# Nanobody mutations against a Chromatiaceae HicA-like toxin

The binder covers an exposed strand edge, the end of a helix and nearby loops on its target, the HicA-like toxin of a HicAB toxin-antitoxin system from Chromatiaceae. It is a 126-residue nanobody, numbered sequentially rather than by an antibody scheme. All structures and binding effects here come from computation, not laboratory measurement.

Target: MMVSTNPDVRALVRWALKQYPWLCLEPGSKHWRLRSERSQDFTPIPVSPSEFKVVKQLRAQIRRLAQQGRGLIDSKRR

Starting design: QVQLVESGGGLVQAGGSLRLSCAASGNIASISEMGWYRQTPGSQRELVATIAVIGGEFAGNTNYVDSVKGRFTISGDNAKNTVYLQMSSLKPEDTAVYYCNLKQYLLRDYIKISYWGQGTQVTVSS

This is the structural model for those sequences.
Amino acid sequence: MMVSTNPDVRALVRWALKQYPWLCLEPGSKHWRLRSERSQDFTPIPVSPSEFKVVKQLRAQIRRLAQQGRGLIDSKRR
Amino acid sequence: QVQLVESGGGLVQAGGSLRLSCAASGNIASISEMGWYRQTPGSQRELVATIAVIGGEFAGNTNYVDSVKGRFTISGDNAKNTVYLQMSSLKPEDTAVYYCNLKQYLLRDYIKISYWGQGTQVTVSS
């Protein structure tokens, strides 16, 4: 299974799934998605990003996704 | 890829029963869990019931939302890769679109993948 052709994106997604157990991958129409089981929001995963900034932007998106709703409560308790 | 096909929804009077089915096909290796969720317009999708899959077999490890305990039963058929939700003593508040869910856990990489069915409407009239 390949969620992106970019190895930095693949590594970031693997890290996120380990770091945030409430995130899962799911298929979308054009992109794989990271979905939060807590907030039920998602962020699409770029298939073939060409810019260095895209990986940095994706990291920020993942952090926001993981911390929405019930994740904010968990973050404050640690 | 995995495909999930739900069936068994419909219209039923309060106090009645329905049995939902969800057949899984495709690359179904490493299934860790299957379950049912439901959603009404304007609300988030709610967990209804889950069943664990251990060693490729449906296990007795089940979980239910409190509002359906004693009324709904989740079960599986290993030979058909199919999960069922037996719904009894149905109430109007059980009216929703019911979605089948399948989770794969790729243990080595901590990758959890979630697949959803198309949904089946259950309508309970008073």

Binder CDR3 runs alongside the strand, where K112 and S114 form backbone hydrogen bonds with target L25. Binder framework residues Q44, R45 and W116 hydrogen-bond to target S39, Q40 and E26, respectively. Each round mutates the working design, the best binder so far.

## Round 1: K103R

Swapping in K103R is predicted to leave binding about as strong. Arginine keeps this CDR3 position's positive charge and its salt bridge to target E37, although binder K112 loses its own bridge to that glutamate. The working design keeps lysine.

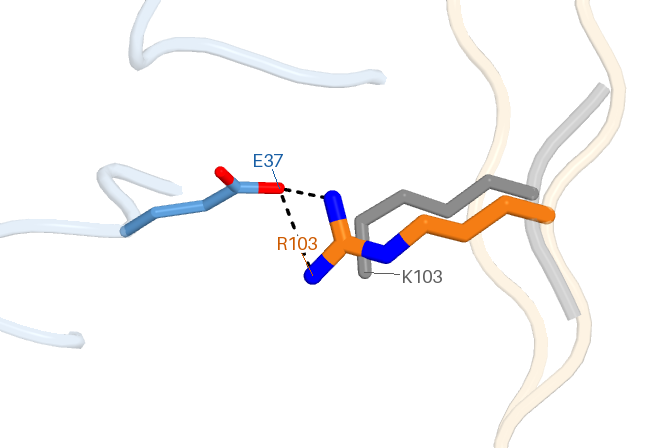
K103R beside target E37, with the old side chain gray, the new one orange and target residues blue. Here and below, any dashes link polar atoms that lie close in one sampled model; the description keeps to bonds found in a majority of the models.

## Round 2: I111Y

Given I111Y, the variant is expected to roughly equal the working design. The CDR3 isoleucine rests against target M1 and L17, and the larger tyrosine also reaches V3, R14 and L25. Binder R45 loses its backbone hydrogen bond to target Q40, possibly offsetting the added contact. Isoleucine stays.

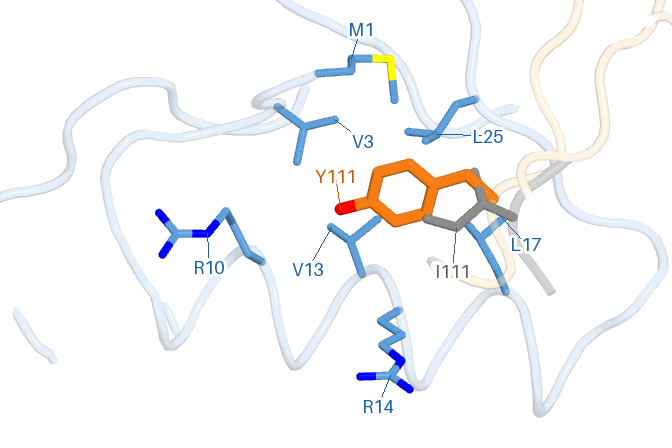
I111Y with target M1, V3, R14, L17 and L25.

## Round 3: Y110W/I113T

One would expect Y110W/I113T to bind more weakly than the working design. In CDR3, Y110 lies against target K18, and I113 against the hydrophobic M1, L25 and W32. The variant cannot be placed reliably. A smaller, polar threonine may suit that patch poorly, but the tryptophan could also be responsible. Neither is kept.

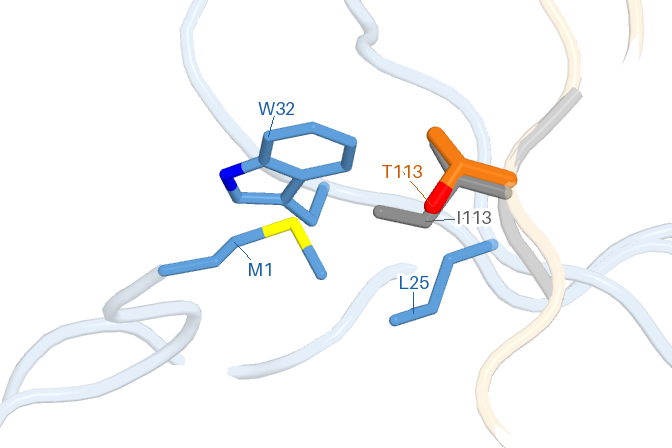
I113T with target M1, L25 and W32.

## Round 4: D109Y/Y110L/S114P

Swapping in D109Y/Y110L/S114P gives a much weaker predicted binder, which is dropped. The original CDR3 residues touch target R14, K18 and C24, respectively, and their replacements have no dependable modelled position. Proline is a plausible culprit, since it lacks an amide hydrogen and could disrupt backbone pairing with target L25, but it is not tested alone.

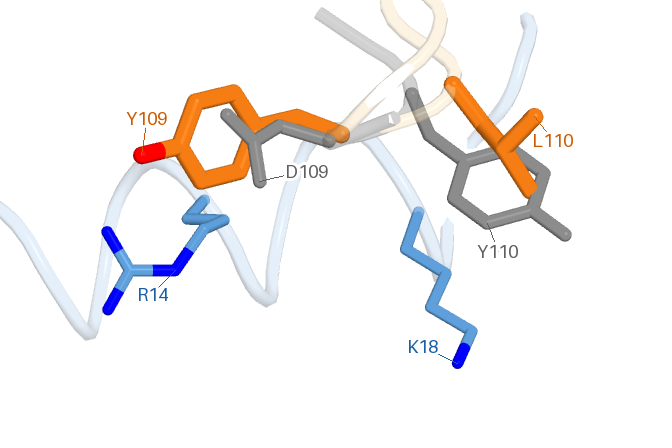
Y110L and D109Y near target R14 and K18, with the variant laid onto the earlier design's pose.

## Round 5: D109W/I111M/K112M

Given D109W/I111M/K112M, the variant is expected to fall far short of the working design, and its placement is uncertain. Methionine cannot reproduce K112's salt bridge to target E37 or its hydrogen bond to the P21 backbone. That may matter, though the residues facing target R14, M1 and L17 change too. All are discarded.

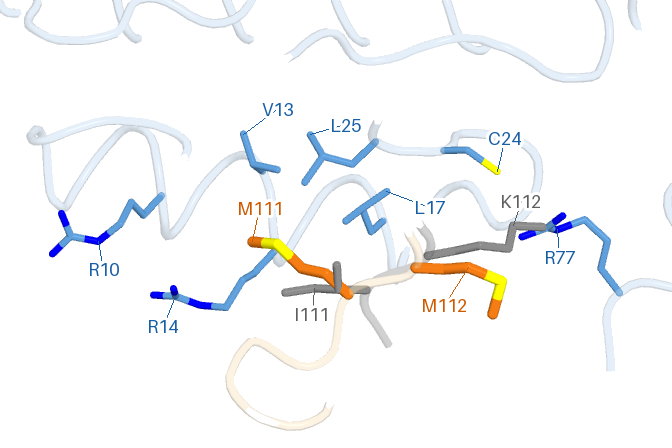
K112M and I111M with target R14, L17, C24 and L25.

## Round 6: K112R

One would expect K112R to bind more tightly than the working design. Arginine gives up lysine's salt bridge to target E37, but extends hydrogen bonding from the backbone of P21 to those of L17, Y20 and L23 as well. It also nestles against L17, P21 and C24 and stays paired with L25. Its broad guanidinium group probably suits the carbonyls exposed where the helix ends. K112R joins the working design.

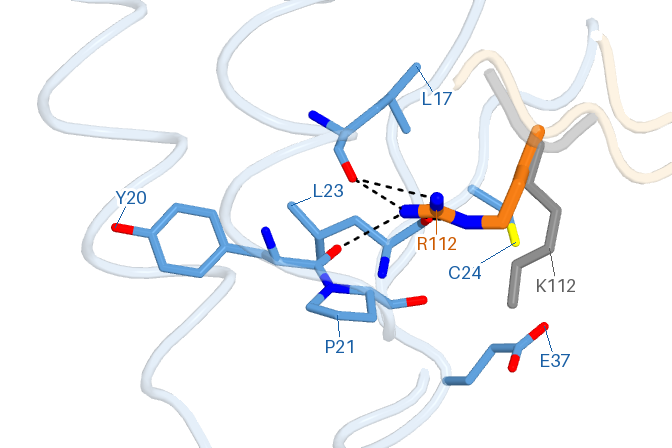
K112R with target L17, Y20, P21, L23, C24 and E37.

## Round 7: L106Y/D109E/S114L

Swapping in L106Y/D109E/S114L is predicted to strengthen binding. Within CDR3, position 106 has no persistent target contact before or after, position 109 loses a faint touch on target R14, and L114 keeps serine's backbone bond to L25. Binder I111 slips off target L17. These contacts do not explain the gain, and the mutations are carried forward together.

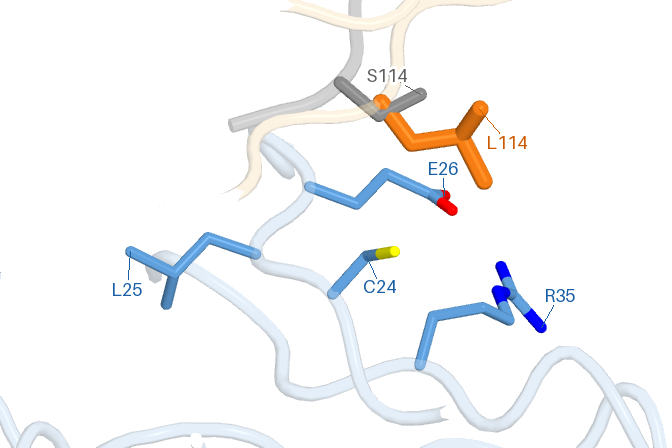
S114L with target C24, L25, E26 and R35.

## Round 8: Y110F/R112Q

Given Y110F/R112Q, the variant is expected to fall well below the working design, and no trustworthy complex emerges. Phenylalanine removes only a hydroxyl from the ring beside target K18. Glutamine, shorter and neutral, is unlikely to match arginine's bonds to the target backbone, making it the likelier cause, though this is not isolated. Both are dropped.

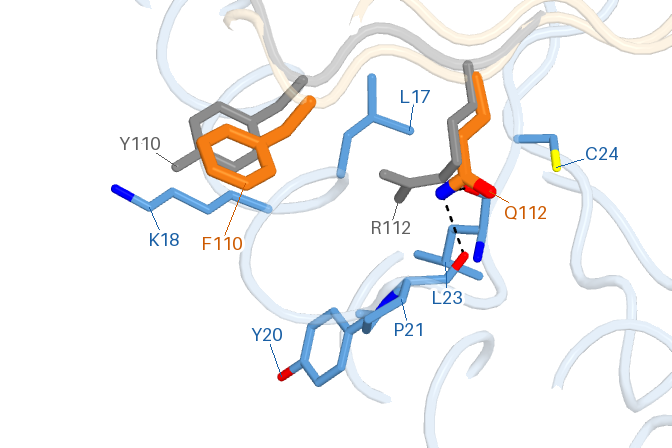
R112Q and Y110F with target L17, K18, Y20, P21, L23 and C24.

## Round 9: I111Y

One would expect I111Y to bind far more weakly than the current working design. Isoleucine now touches only target M1, while tyrosine adds R14, L17 and L25. However, binder Q44 and R45 lose their hydrogen bonds to target S39 and Q40. This mutation was neutral in round 2, so the CDR3 changes since then may leave less freedom to accommodate a ring. Isoleucine stays.

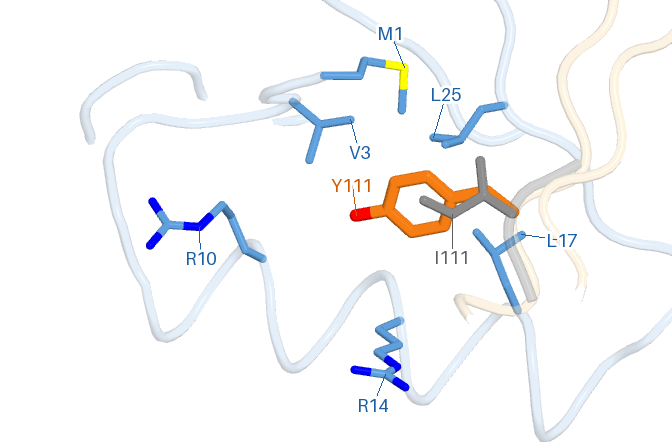
I111Y with target M1, R14, L17 and L25.

## Round 10: I111L

Swapping in I111L yields a weaker predicted binder. Leucine trades contact with target M1 for L25, and binder Q44 loses its bond to target S39. The isomers are similarly hydrophobic, so side-chain shape probably matters here. The working design is unchanged.

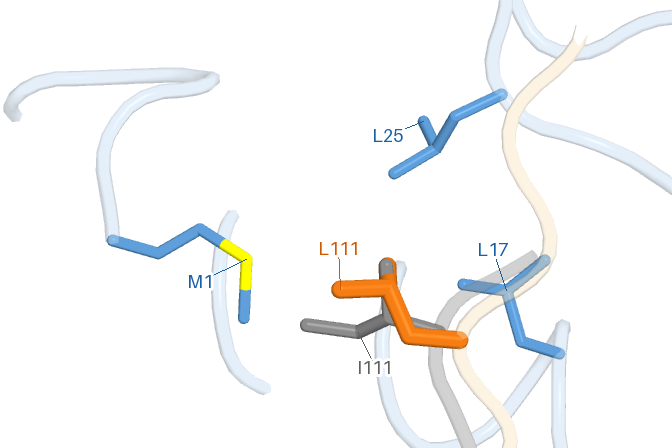
I111L with target M1, L17 and L25.

## Round 11: E33I/F58P

Given E33I/F58P, the variant is expected to surpass the working design. Neither position 33 in CDR1 nor 58 in CDR2 holds a lasting target contact, before or after. Binder K103, however, now lies against target C24 and E37 while keeping its salt bridge. This suggests an indirect effect on loop positioning, attributable to neither mutation alone. Both are adopted.

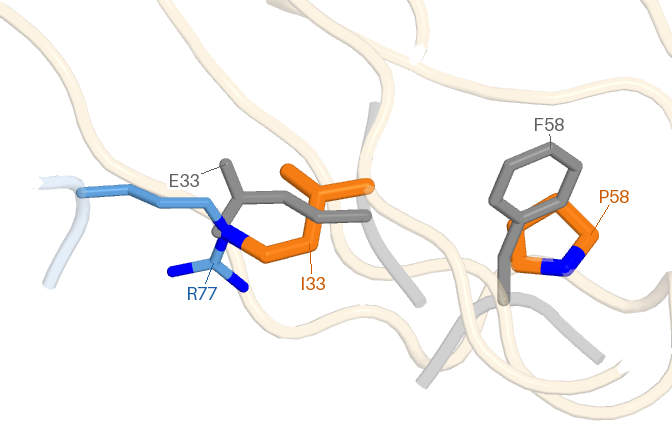
E33I and F58P with target R77.

## Round 12: Y110Q/L114K/Y115W

One would expect Y110Q/L114K/Y115W to bind much more weakly than the working design. In CDR3, Q110 moves from target K18 to R14, K114 adds C24 and R35 while staying paired with L25, and W115 touches W32 as well as P27. Binder I111 gains target L17 and L25, while binder K103 loses its close fit against E37. Placing lysine beside the positive R35 may be costly despite the extra contacts. The set is rejected.

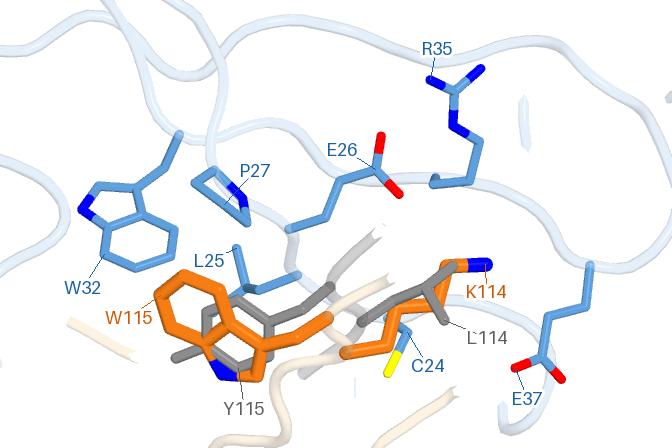
L114K and Y115W with target C24, L25, P27, W32, R35 and E37.

## Round 13: I33E/Y110E/I113M

Swapping in I33E/Y110E/I113M is predicted to weaken binding sharply. Binder E110 forms a salt bridge with target K18, M113 keeps isoleucine's hydrophobic partners, and position 33 remains out of steady contact. Binder K103 loses the fit against target C24 and E37 gained in round 11. Restoring E33 may undo that gain, though the other mutations cannot be excluded. None is retained.

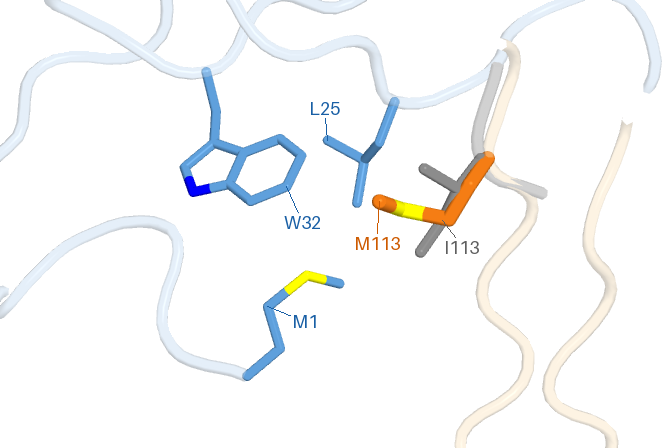
I113M with target M1, L25 and W32.

## Round 14: M34V

Given M34V, the variant is expected to match the working design, near enough. Neither residue at this CDR1 position engages the target. Binder Q44 loses its bond to target S39, so that loss alone probably does not explain rounds 9 and 10. Methionine stays.

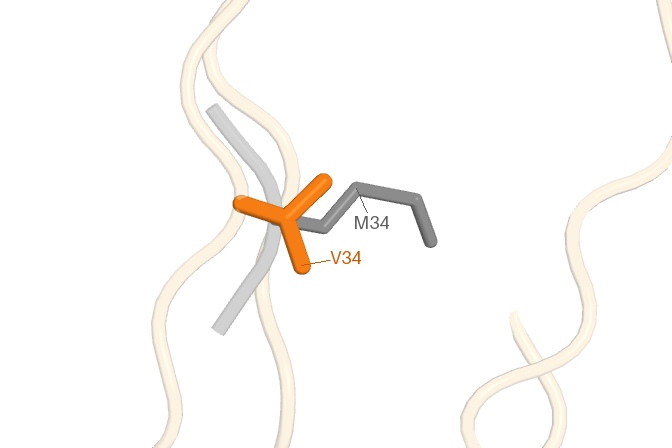
M34V, with no target residue close enough to be drawn.

## Round 15: Q104N/Y110G

One would expect Q104N/Y110G to bind about as tightly as the working design. CDR3 position 104 has no regular target contact either way. Glycine gives up tyrosine's contact with target K18 and only grazes L17, suggesting that the ring is dispensable, at least alongside Q104N. The pair is not adopted.

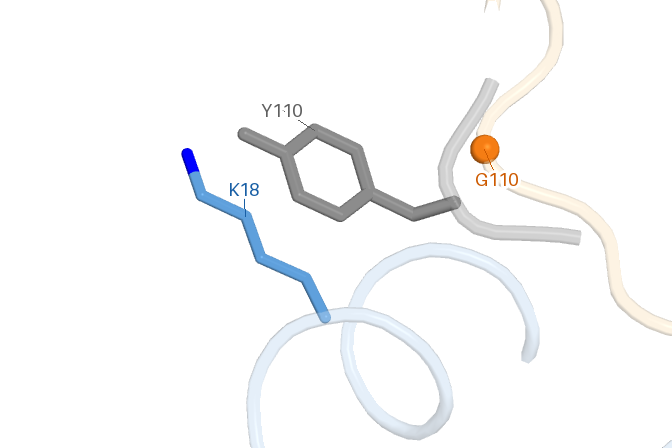
Y110G with target K18.

## Round 16: K103S/Y105F

Swapping in K103S/Y105F leaves a far weaker predicted binder with no reliable placement. Short, neutral serine cannot replace lysine's salt bridge to target E37 and is unlikely to reach C24. Neighboring Y105 has no steady target contact, so K103S is the more probable cause, although an indirect effect of Y105F remains possible. Both are dropped.

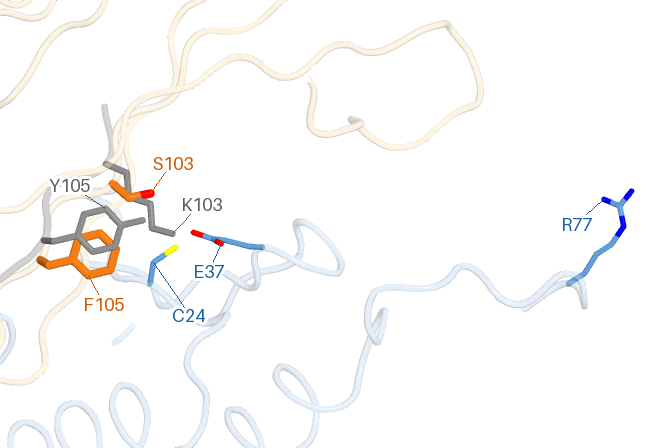
K103S and Y105F with target C24, E37 and R77.

## The final design

The best design comes from round 11 and carries E33I/F58P/L106Y/D109E/K112R/S114L. It is predicted to bind far better than the start, with moderate confidence in the modelled interface.

Final design: QVQLVESGGGLVQAGGSLRLSCAASGNIASISIMGWYRQTPGSQRELVATIAVIGGEPAGNTNYVDSVKGRFTISGDNAKNTVYLQMSSLKPEDTAVYYCNLKQYYLREYIRILYWGQGTQVTVSS

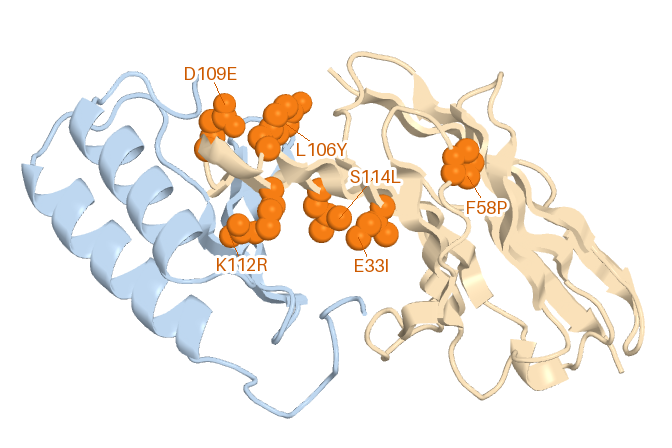
The final complex, with the target pale blue, the binder pale orange and side chains that differ from the start as orange spheres.

## What this target wants

The predictions favor a CDR3 that pairs with target L25 through the backbones of positions 112 and 114. Arginine at 112, bonding to the target backbone at L17, Y20, P21 and L23, is the only mutation shown to help by itself. Position 103 appears to need a long, positive side chain for target E37. Isoleucine is favored at 111, against target M1, and a hydrophobic side chain at 113, against M1, L25 and W32. Binder Y115 covers target P27, while framework Q44 and R45 meet target S39 and Q40. Keep I33/P58 and Y106/E109/L114 as sets, since their individual contributions are unknown.

The predictions argue against leucine or tyrosine at 111 in the improved CDR3. Less directly, because these changes came with others, they disfavor neutral residues at 103 or 112, threonine at 113, and proline or lysine at 114. Added contacts alone are a poor guide to predicted binding on this surface.